The target is an SCP domain-containing protein from Phytophthora kernoviae.

Target sequence: MLTASAAQGHSNDMATNNIFGHTGSDGSSMSERITAAGYVWQFAAENVAAGQVSVEAVMVSWMNSPGHRDNILNPSATMFGTALAINPGSTYVRYWTQNFASGSTESCS

Starting nanobody, numbered sequentially along the chain: QVQLQESGGGLVQPGGSLRLSCAASGLTFSIYSASWYRQAPGKERELVATTSSTGGGTQYADSVKGRFTISRDNAKNTVSLQMNSLKPEDTAVYYCNLERDRLLAYAEYWGQGTQVTVSS

This is the structural model for those sequences.
């Protein structure tokens, strides 16, 4: 799944390189990462979080944040992927990425 | 459902003017920065002009400075590009782009594009 692959790559990057945010360690933007994963899109979005210990906890945090909630509830999104990476040696240990897209849809099982 | 609809493209003679408009619906327009990009045949899409969510902080590509003006109306949910002194080199499909990064929640939208043709 292309959005899940992009999300997992970004979580891995944040955990491995001890960074947190939408900009990758290589300077890449979210839109560049989704495009590089093979997605053709007219809408793309990203939620990131760090430290939450479960998917349930991170979803609560995102749903309590208007910008993150808007991404999750956006009816234009036809694909999304959520990923976690863990590095006990990093600042926040757990790094969560959620990507959303619409337009051409690719999935992998 | 979020929609971006560009309008105002067309055929114009060199030296002429056009005004592009992008109407946004289904989102809180006032928290998005807005940009116009263009793509000529056989070329990569390039940034033309950008404006911050409040209308400050405008930037222009060097090739259009002094000729093009970006503006936005947050009450009408529109961003516009006034294009004056048009040249054949301005021929391209023009795209509206909205983006925001707010508290680590990022979103980006593109319109479908509107054709501008400046006959040489």
């Amino acid at each position: 799944m292309l959005t899940a692959s992009a999300a997992q790559g970004h979580s891995n990057d944040m955990a491995t390189n001890n960074i947190f945010g939408h900009t990758g360690s290589d300077g890449s933007s979210m839109s560049e990462r989704i495009t590089a994963a093979g997605y053709v899109w007219q809408f793309a979005a990203e939620n990131v979080a760090a430290g939450q210990v479960s998917v349930e906890a991170v979803m609560v945090s995102w749903m309590n944040s208007p910008g993150h909630r808007d991404n999750i509830l956006n009816p234009s999104a036809t694909m999304f992927g959520t990923a976690l990476a863990i590095n006990p040696g990093s600042t926040y240990v757990r790094y969560w990425t959620q990507n959303f897209a619409s337009g051409s849809t690719e999935s992998c099982s | 459902q979020v929609q971006l609809q560009e309008s105002g493209g067309g055929l114009v003679q060199p030296g002429g003017s056009l005004r592009l408009s992008c109407a946004a619906s289904g989102l809180t327009f006032s928290i998005y920065s807005a940009s116009w990009y263009r793509q000529a045949p056989g070329k990569e899409r390039e940034l033309v002009a950008t404006t911050s969510s409040t209308g400050g902080g405008t930037q222009y590509a060097d090739s259009v400075k002094g000729r093009f003006t970006i503006s936005r109306d947050n009450a009408k949910n529109t961003v516009s590009l006034q294009m004056n002194s048009l040249k054949p080199e301005d021929t391209a499909v023009y795209y509206c782009n909205l983006e925001r990064d707010r508290l680590l929640a990022y979103a980006e939208y593109w319109g479908q594009g509107t054709q501008v043709t400046v006959s040489s």

All structures and binding effects described here are predicted by computation, not measured in a laboratory.

## Trial 1: Positions 104 and 105

The mutations L104→Y and A105→Y lie in the binder's CDR3 loop. L104 packs against target F20 and V48, and A105 against target G67 and H68.

The pair is predicted to be helpful and becomes the running best. Both tyrosines keep those partners, probably covering them more fully. Hydrogen bonds shift: target H22 bonds to the binder's backbone at 102 and 105 instead of 104, while binder R100 and L103 lose their bonds to target N71 and H68.

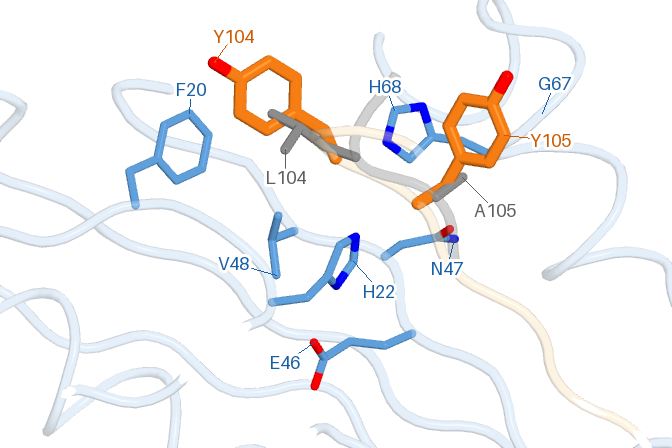
L104→Y and A105→Y near target F20, V48, G67 and H68, with old side chains gray, new ones orange and target residues blue. In every panel, a dashed line is a polar contact in that particular model; the discussion ignores those that don't recur across predictions.

## Trial 2: Positions 106 and 107

Next come Y106→T and A107→R. Y106 rests on target H22 and M30, while A107 only grazes target F43, A44, A45 and N71.

This combination is predicted to be very helpful, and both mutations are carried forward. T106 keeps the tyrosine's contacts and adds packing against target E46. R107 lies along target F43, A45 and N71, hydrogen-bonding to N71 and the backbone of G67. Arginine's reach and polar tip plausibly exploit a surface that alanine leaves unused, although neither mutation is tested alone.

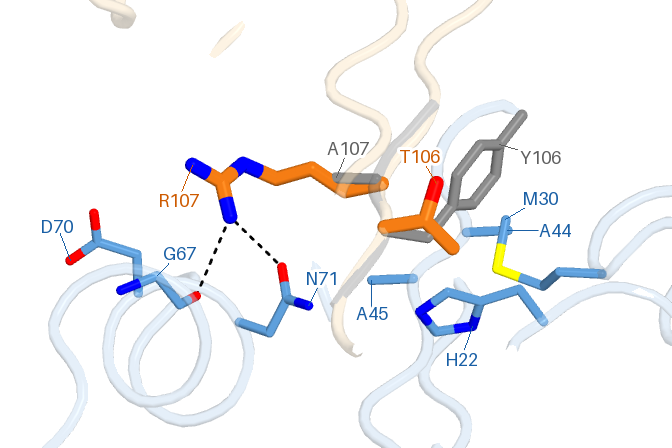
Y106→T and A107→R beside target H22, M30, A45, G67 and N71.

## Trial 3: Position 102

R102→S shortens a CDR3 residue whose backbone hydrogen-bonds to target H22.

The mutation is predicted to be harmful and is dropped. Serine only brushes H22, and the bond disappears. Since that bond involves the binder's backbone, the long side chain may matter indirectly, by influencing how the loop sits.

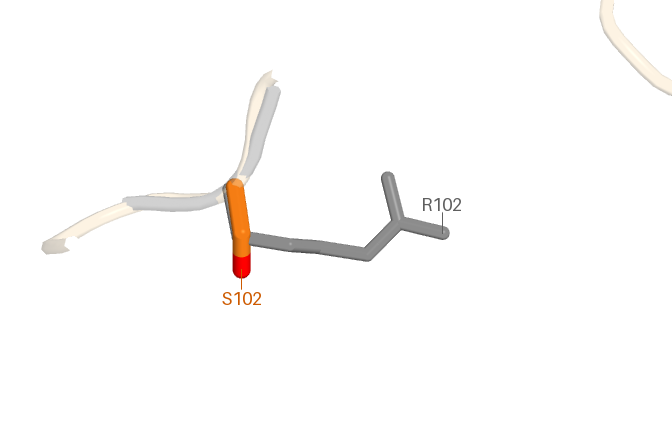
R102→S, with no target residue close enough to be drawn.

## Trial 4: Positions 101 and 106

D101→M replaces a residue in faint contact with target H22. It is paired with T106→L, where threonine packs against target H22, M30 and E46.

Together they are predicted to be harmful. M101 now packs on H22 and binder E108 reaches M30, but L106 loses the packing against E46. Leucine may suit this partly polar site less well, or the loop may miss the aspartate. Extra hydrophobic contact does not guarantee improvement.

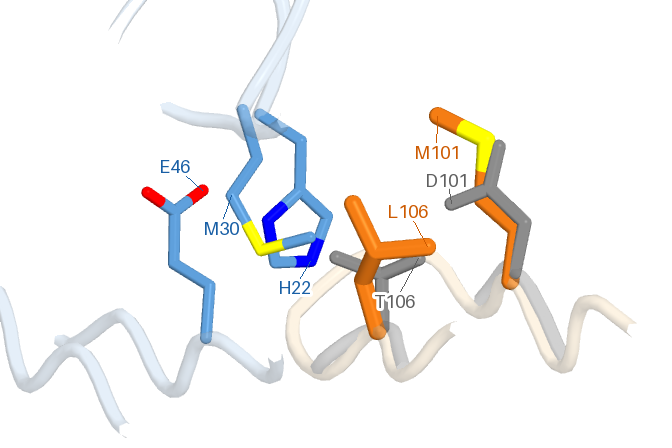
D101→M and T106→L near target H22, M30 and E46.

## Trial 5: Positions 103 and 107

This trial combines L103→I and R107→K. L103 skims target G21, H22 and V48, and R107 hydrogen-bonds to target G67 and N71.

The predicted effect is harmful. Isoleucine stays as peripheral as leucine. Lysine keeps the bond to N71 but loses the packing against it and the bond to G67. Positive charge alone may therefore be insufficient: arginine's broad guanidinium group can bridge acceptors that lysine's amine cannot.

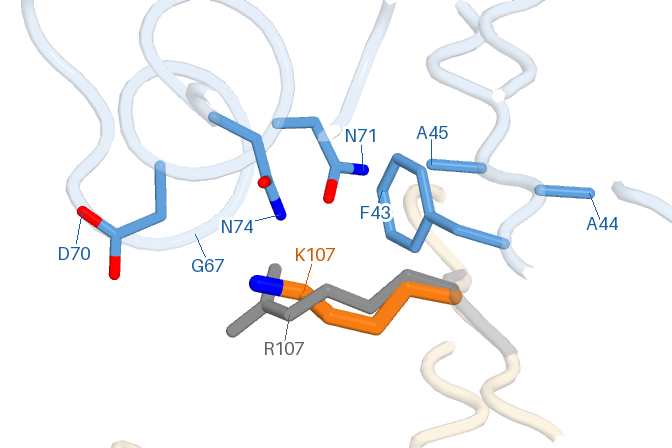
R107→K among target F43, A45, G67 and N71.

## Trial 6: Position 103

L103→P changes only the leucine that lightly touches target G21, H22 and V48.

Proline is predicted to be helpful and joins the running best. Its own contacts remain faint, but neighboring binder Y104 gains packing against G21. The proline ring restricts the backbone, so it probably steadies a loop shape that presents Y104 well.

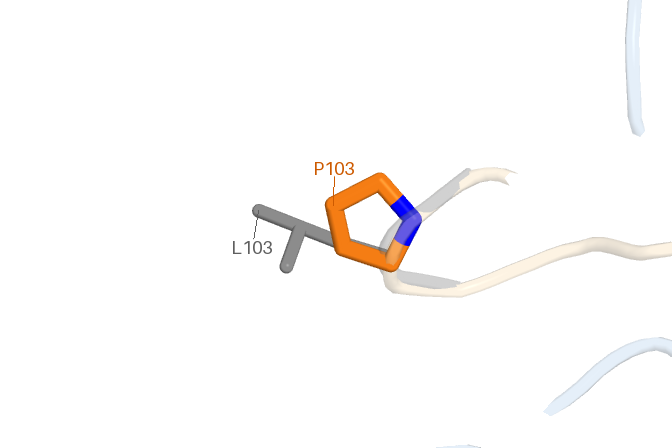
L103→P, with no target residue near enough to show.

## Trial 7: Positions 104 and 109

Y104→E and Y109→M replace two CDR3 tyrosines. Y104 covers target F20, G21 and V48; Y109 packs on target F43 and hydrogen-bonds to N74.

The double mutation is predicted to be harmful. E104 retains its backbone bonds but packs only on F20, and M109 keeps F43 without bonding to N74. Binder E108 gains a bond to target S31. A charge on a nonpolar patch and the missing hydroxyl at 109 could each contribute to the setback.

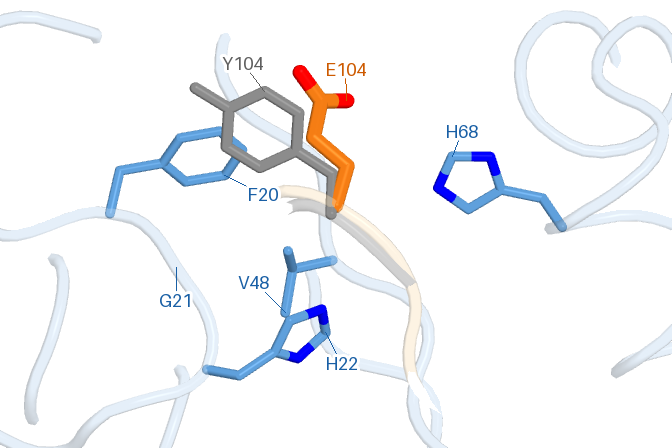
Y104→E beside target F20, G21, V48 and H68.

## Trial 8: Position 108

E108→V alters a CDR3 residue that packs on target W41 and pairs its backbone with target A44.

Valine is predicted to be harmless but brings no clear gain, so E108 stays. Both interactions survive, and valine also touches target M30. The backbone pairing, available to either residue, seems more important here than charge.

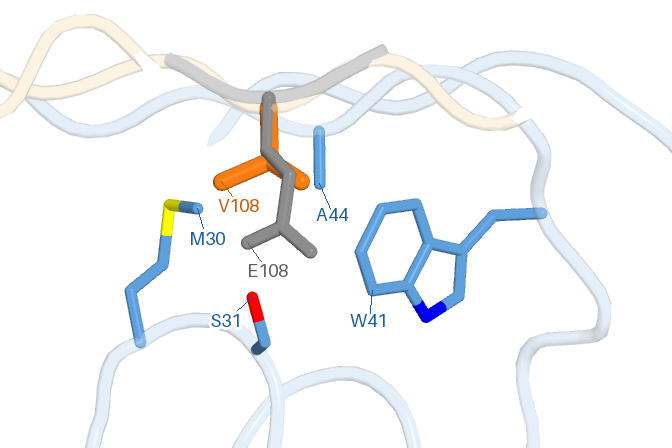
E108→V near target M30, W41 and A44.

## Trial 9: Positions 102 and 109

R102→K is tried with Y109→Q. The backbone of R102 bonds to target H22, while Y109 engages target F43 and N74.

These mutations are predicted to be harmful. Lysine preserves the H22 bond. Glutamine still packs on F43, but bonds to the backbone of target Q42 instead of N74. That exchange, with the loss of the aromatic ring, is the likelier cause.

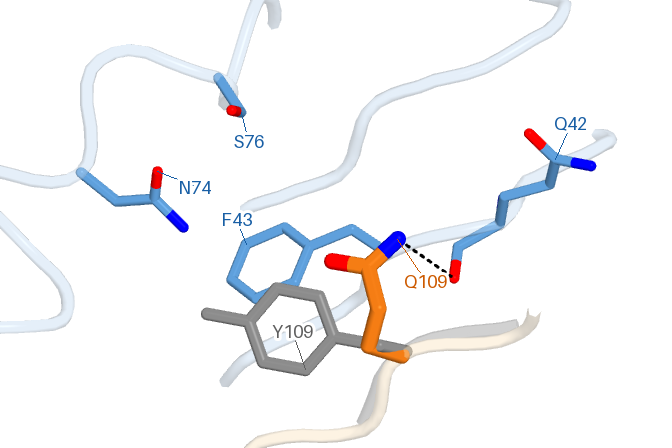
Y109→Q with target Q42, F43, N74 and S76.

## Trial 10: Positions 103 and 105

The mutations are P103→R, at the interface's edge near target G21, H22 and V48, and Y105→I, where tyrosine lies against target G67 and H68.

They are predicted to be very harmful. The model cannot place the binder reliably, so no new contacts can be read. Losing proline's constraint while swapping a flat ring for a branched side chain may unsettle the loop.

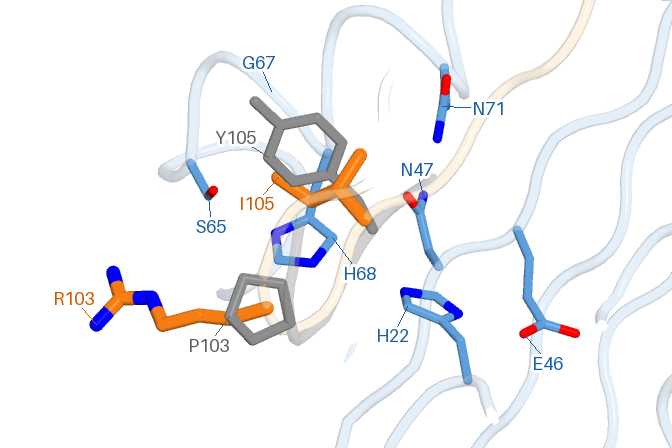
P103→R and Y105→I, shown with target H22, G67, H68 and N71.

## Trial 11: Positions 103 and 109

P103→Q accompanies Y109→N. The proline has only glancing contact with target G21, H22 and V48, whereas the tyrosine packs on target F43 and bonds to N74.

A strongly harmful effect is predicted. N109 still touches F43 but loses the N74 bond, probably because it is too short. Q103 remains peripheral, and binder Y104 loses its packing on G21, consistent with proline having positioned it.

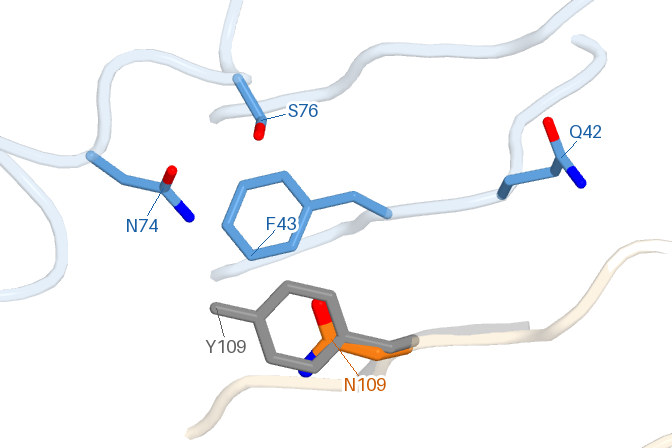
Y109→N near target Q42, F43 and N74.

## Trial 12: Positions 105 and 108

Y105→L and E108→L put leucines where the binder meets target G67 and H68, and target W41 and A44, respectively.

The pair is predicted to be very harmful, and the modelled complex is too uncertain to interpret. Because 108 tolerates valine, suspicion falls on the loss of Y105, although leucine at 108 is not tested separately.

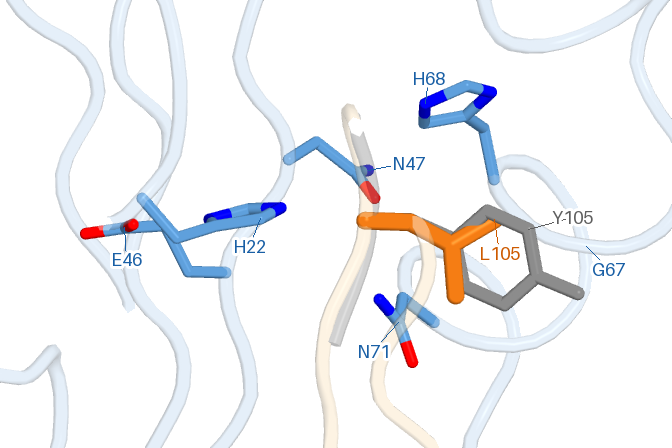
Y105→L beside target H22, G67, H68 and N71.

## Trial 13: Positions 103 and 106

Here P103→S is combined with T106→R. P103 grazes target G21, H22 and V48; T106 packs on target H22 and M30, with backbone bonds to E46 and N71.

This, too, is predicted to be very harmful. Yet R106 keeps those contacts, S103 loses only a faint touch on V48, and binder E108 gains a bond to target S31. The contacts do not explain so large a decline; a looser loop or crowding at 106 might.

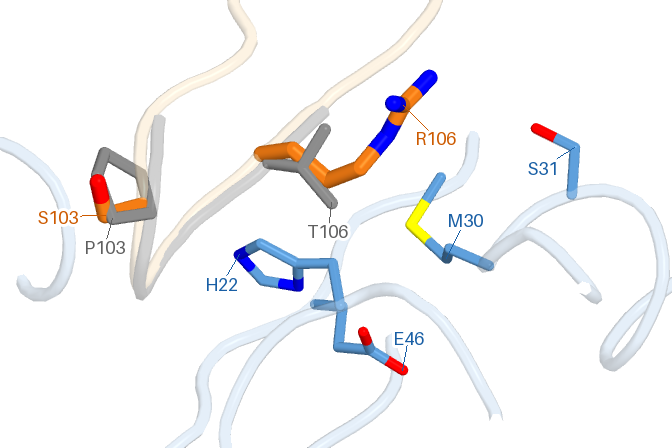
P103→S and T106→R, shown with target H22, M30, S31 and E46.

## Trial 14: Position 54

T54→D adds a negative charge in the binder's CDR2, where threonine makes no lasting target contact.

The mutation is predicted to be harmless, with no real benefit, and is not kept. Aspartate also finds no steady partner, which probably explains the indifference.

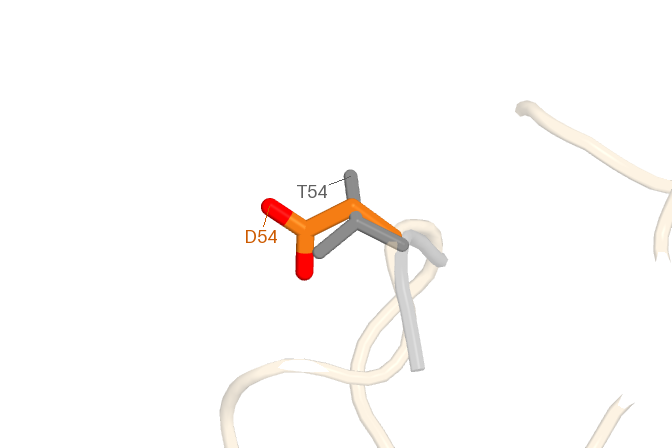
T54→D, with no target residue within drawing distance.

## Trial 15: Position 33

S33→D changes a CDR1 serine that has no consistent contact with the target.

Again the change is predicted to be harmless, leaving the running best as it is. D33 likewise fails to engage the target, so its charge appears to matter little.

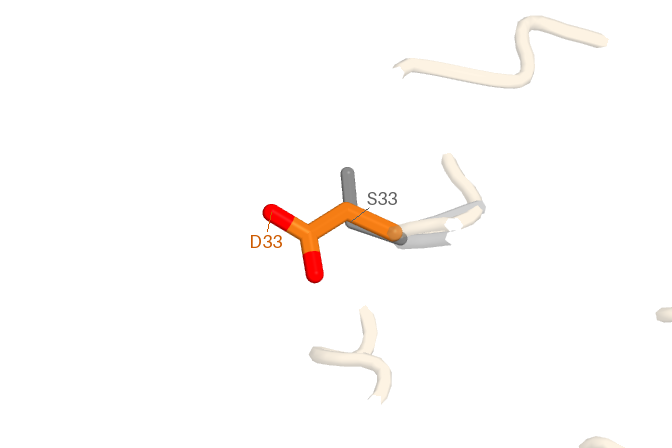
S33→D, with no target residue close enough to appear.

## Trial 16: Positions 104 and 105

Y104→L and Y105→A restore the starting residues. The tyrosines cover target F20, G21 and V48, and target G67 and H68, respectively.

Reversal is predicted to be very harmful. L104 does not pack on G21, and A105 lets go of G67. Further along, binder R107 loses its bond to G67, and framework Q112 its bond to target Q42. The rings thus seem to help seat the whole segment.

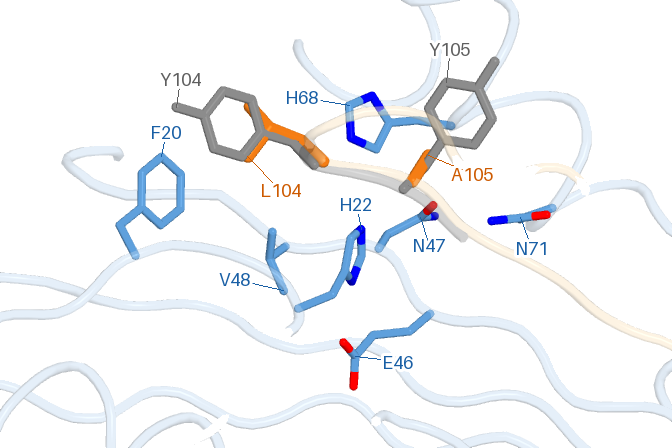
Y104→L and Y105→A near target F20, H22, V48 and H68.

## Trial 17: Positions 105 and 106

Y105→A and T106→S shrink adjacent side chains. Y105 rests on target G67 and H68, and T106 on target H22 and M30.

The prediction is a very harmful effect. A105 still touches both partners, but with far less surface to offer. S106 adds a backbone bond to H22 yet loses M30, presumably for want of threonine's methyl group. Backbone bonds apparently cannot replace the lost bulk.

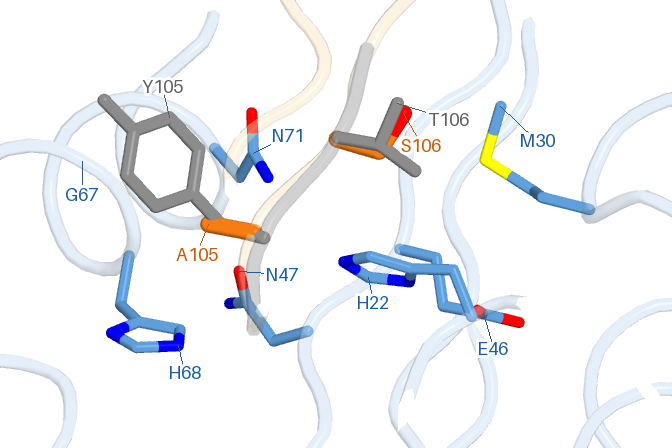
Y105→A and T106→S among target H22, M30, G67 and H68.

## Trial 18: Positions 105 and 106

Y105→H changes the ring against target G67 and H68, while T106→Y returns tyrosine to the site on target H22 and M30.

The combination is predicted to be harmful. Both residues keep the same partners, so contacts give no explanation. The decline is milder than in trials with alanine, leucine or isoleucine at 105, hinting that a ring is useful there, though the accompanying mutations differ.

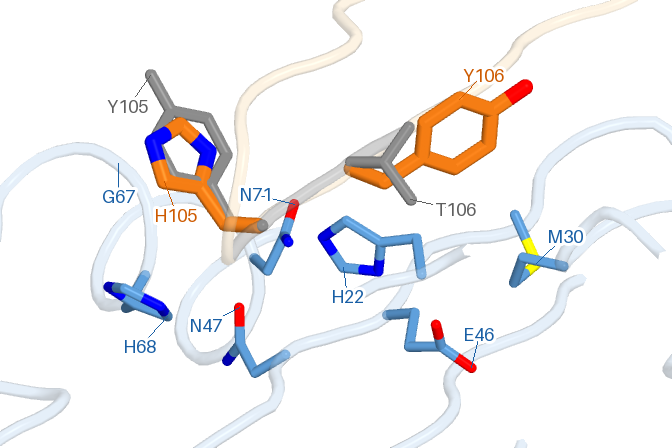
Y105→H and T106→Y beside target H22, M30, G67 and H68.

## Trial 19: Positions 107 and 109

R107→I and Y109→S replace residues that both pack on target F43. R107 also hydrogen-bonds to target G67 and N71, and Y109 to target N74.

The mutations are predicted to be very harmful. I107 packs on F43 and A45 but has no polar tip, and S109 leaves both F43 and N74. New bonds from S109 to the target's Q42 backbone, and from binder V2 to target S76, apparently do not compensate.

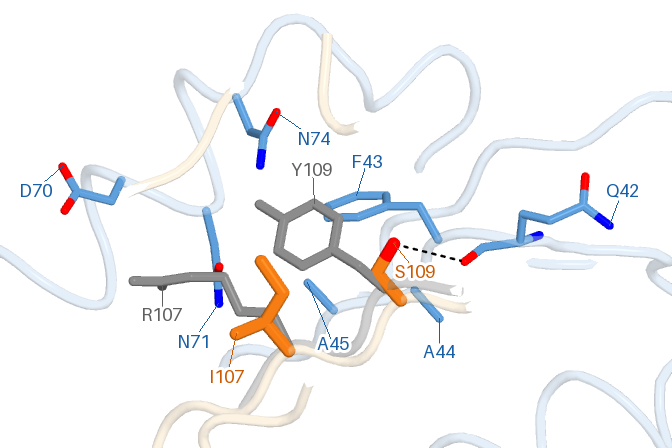
R107→I and Y109→S near target F43, A45, N71 and N74.

## What the target favors

The best design comes from trial 6. It carries L103→P, L104→Y, A105→Y, Y106→T and A107→R, and is predicted to bind far better than the start, with a confidently modelled interface.

Final sequence: QVQLQESGGGLVQPGGSLRLSCAASGLTFSIYSASWYRQAPGKERELVATTSSTGGGTQYADSVKGRFTISRDNAKNTVSLQMNSLKPEDTAVYYCNLERDRPYYTREYWGQGTQVTVSS

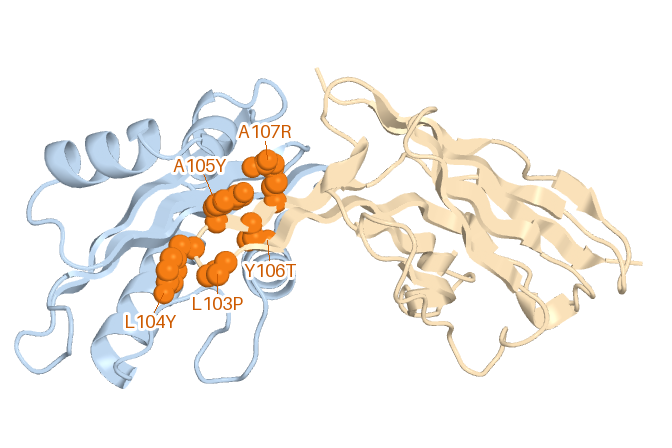
The final complex, with the target pale blue, the binder pale orange and side chains that differ from the start as orange spheres.

The predictions favor an extended binder segment running from CDR3 into the framework, with the backbone at 104, 106, 108 and 110 paired to target V48, E46, A44 and Q42. Binder W110 packs on target W41, and Q112 bonds to Q42, though neither is varied.

Along this segment, they favor tyrosines at 104 and 105 to cover target F20, G21 and V48 and the helical G67 and H68. Compact threonine suits 106, against target H22 and M30. Position 107 appears to need arginine's reach to target G67 and N71, and 109 a tyrosine spanning target F43 and N74. Proline at 103 and a long side chain at 102 probably help by shaping the loop. Position 108 accepts glutamate or valine, and aspartate at 33 or 54 makes little difference.

The predictions disfavor serine at 102 and, with the caution that these come from paired mutations, removing the rings at 104, 105 or 109, replacing P103 or T106, and giving up arginine's hydrogen bonds at 107.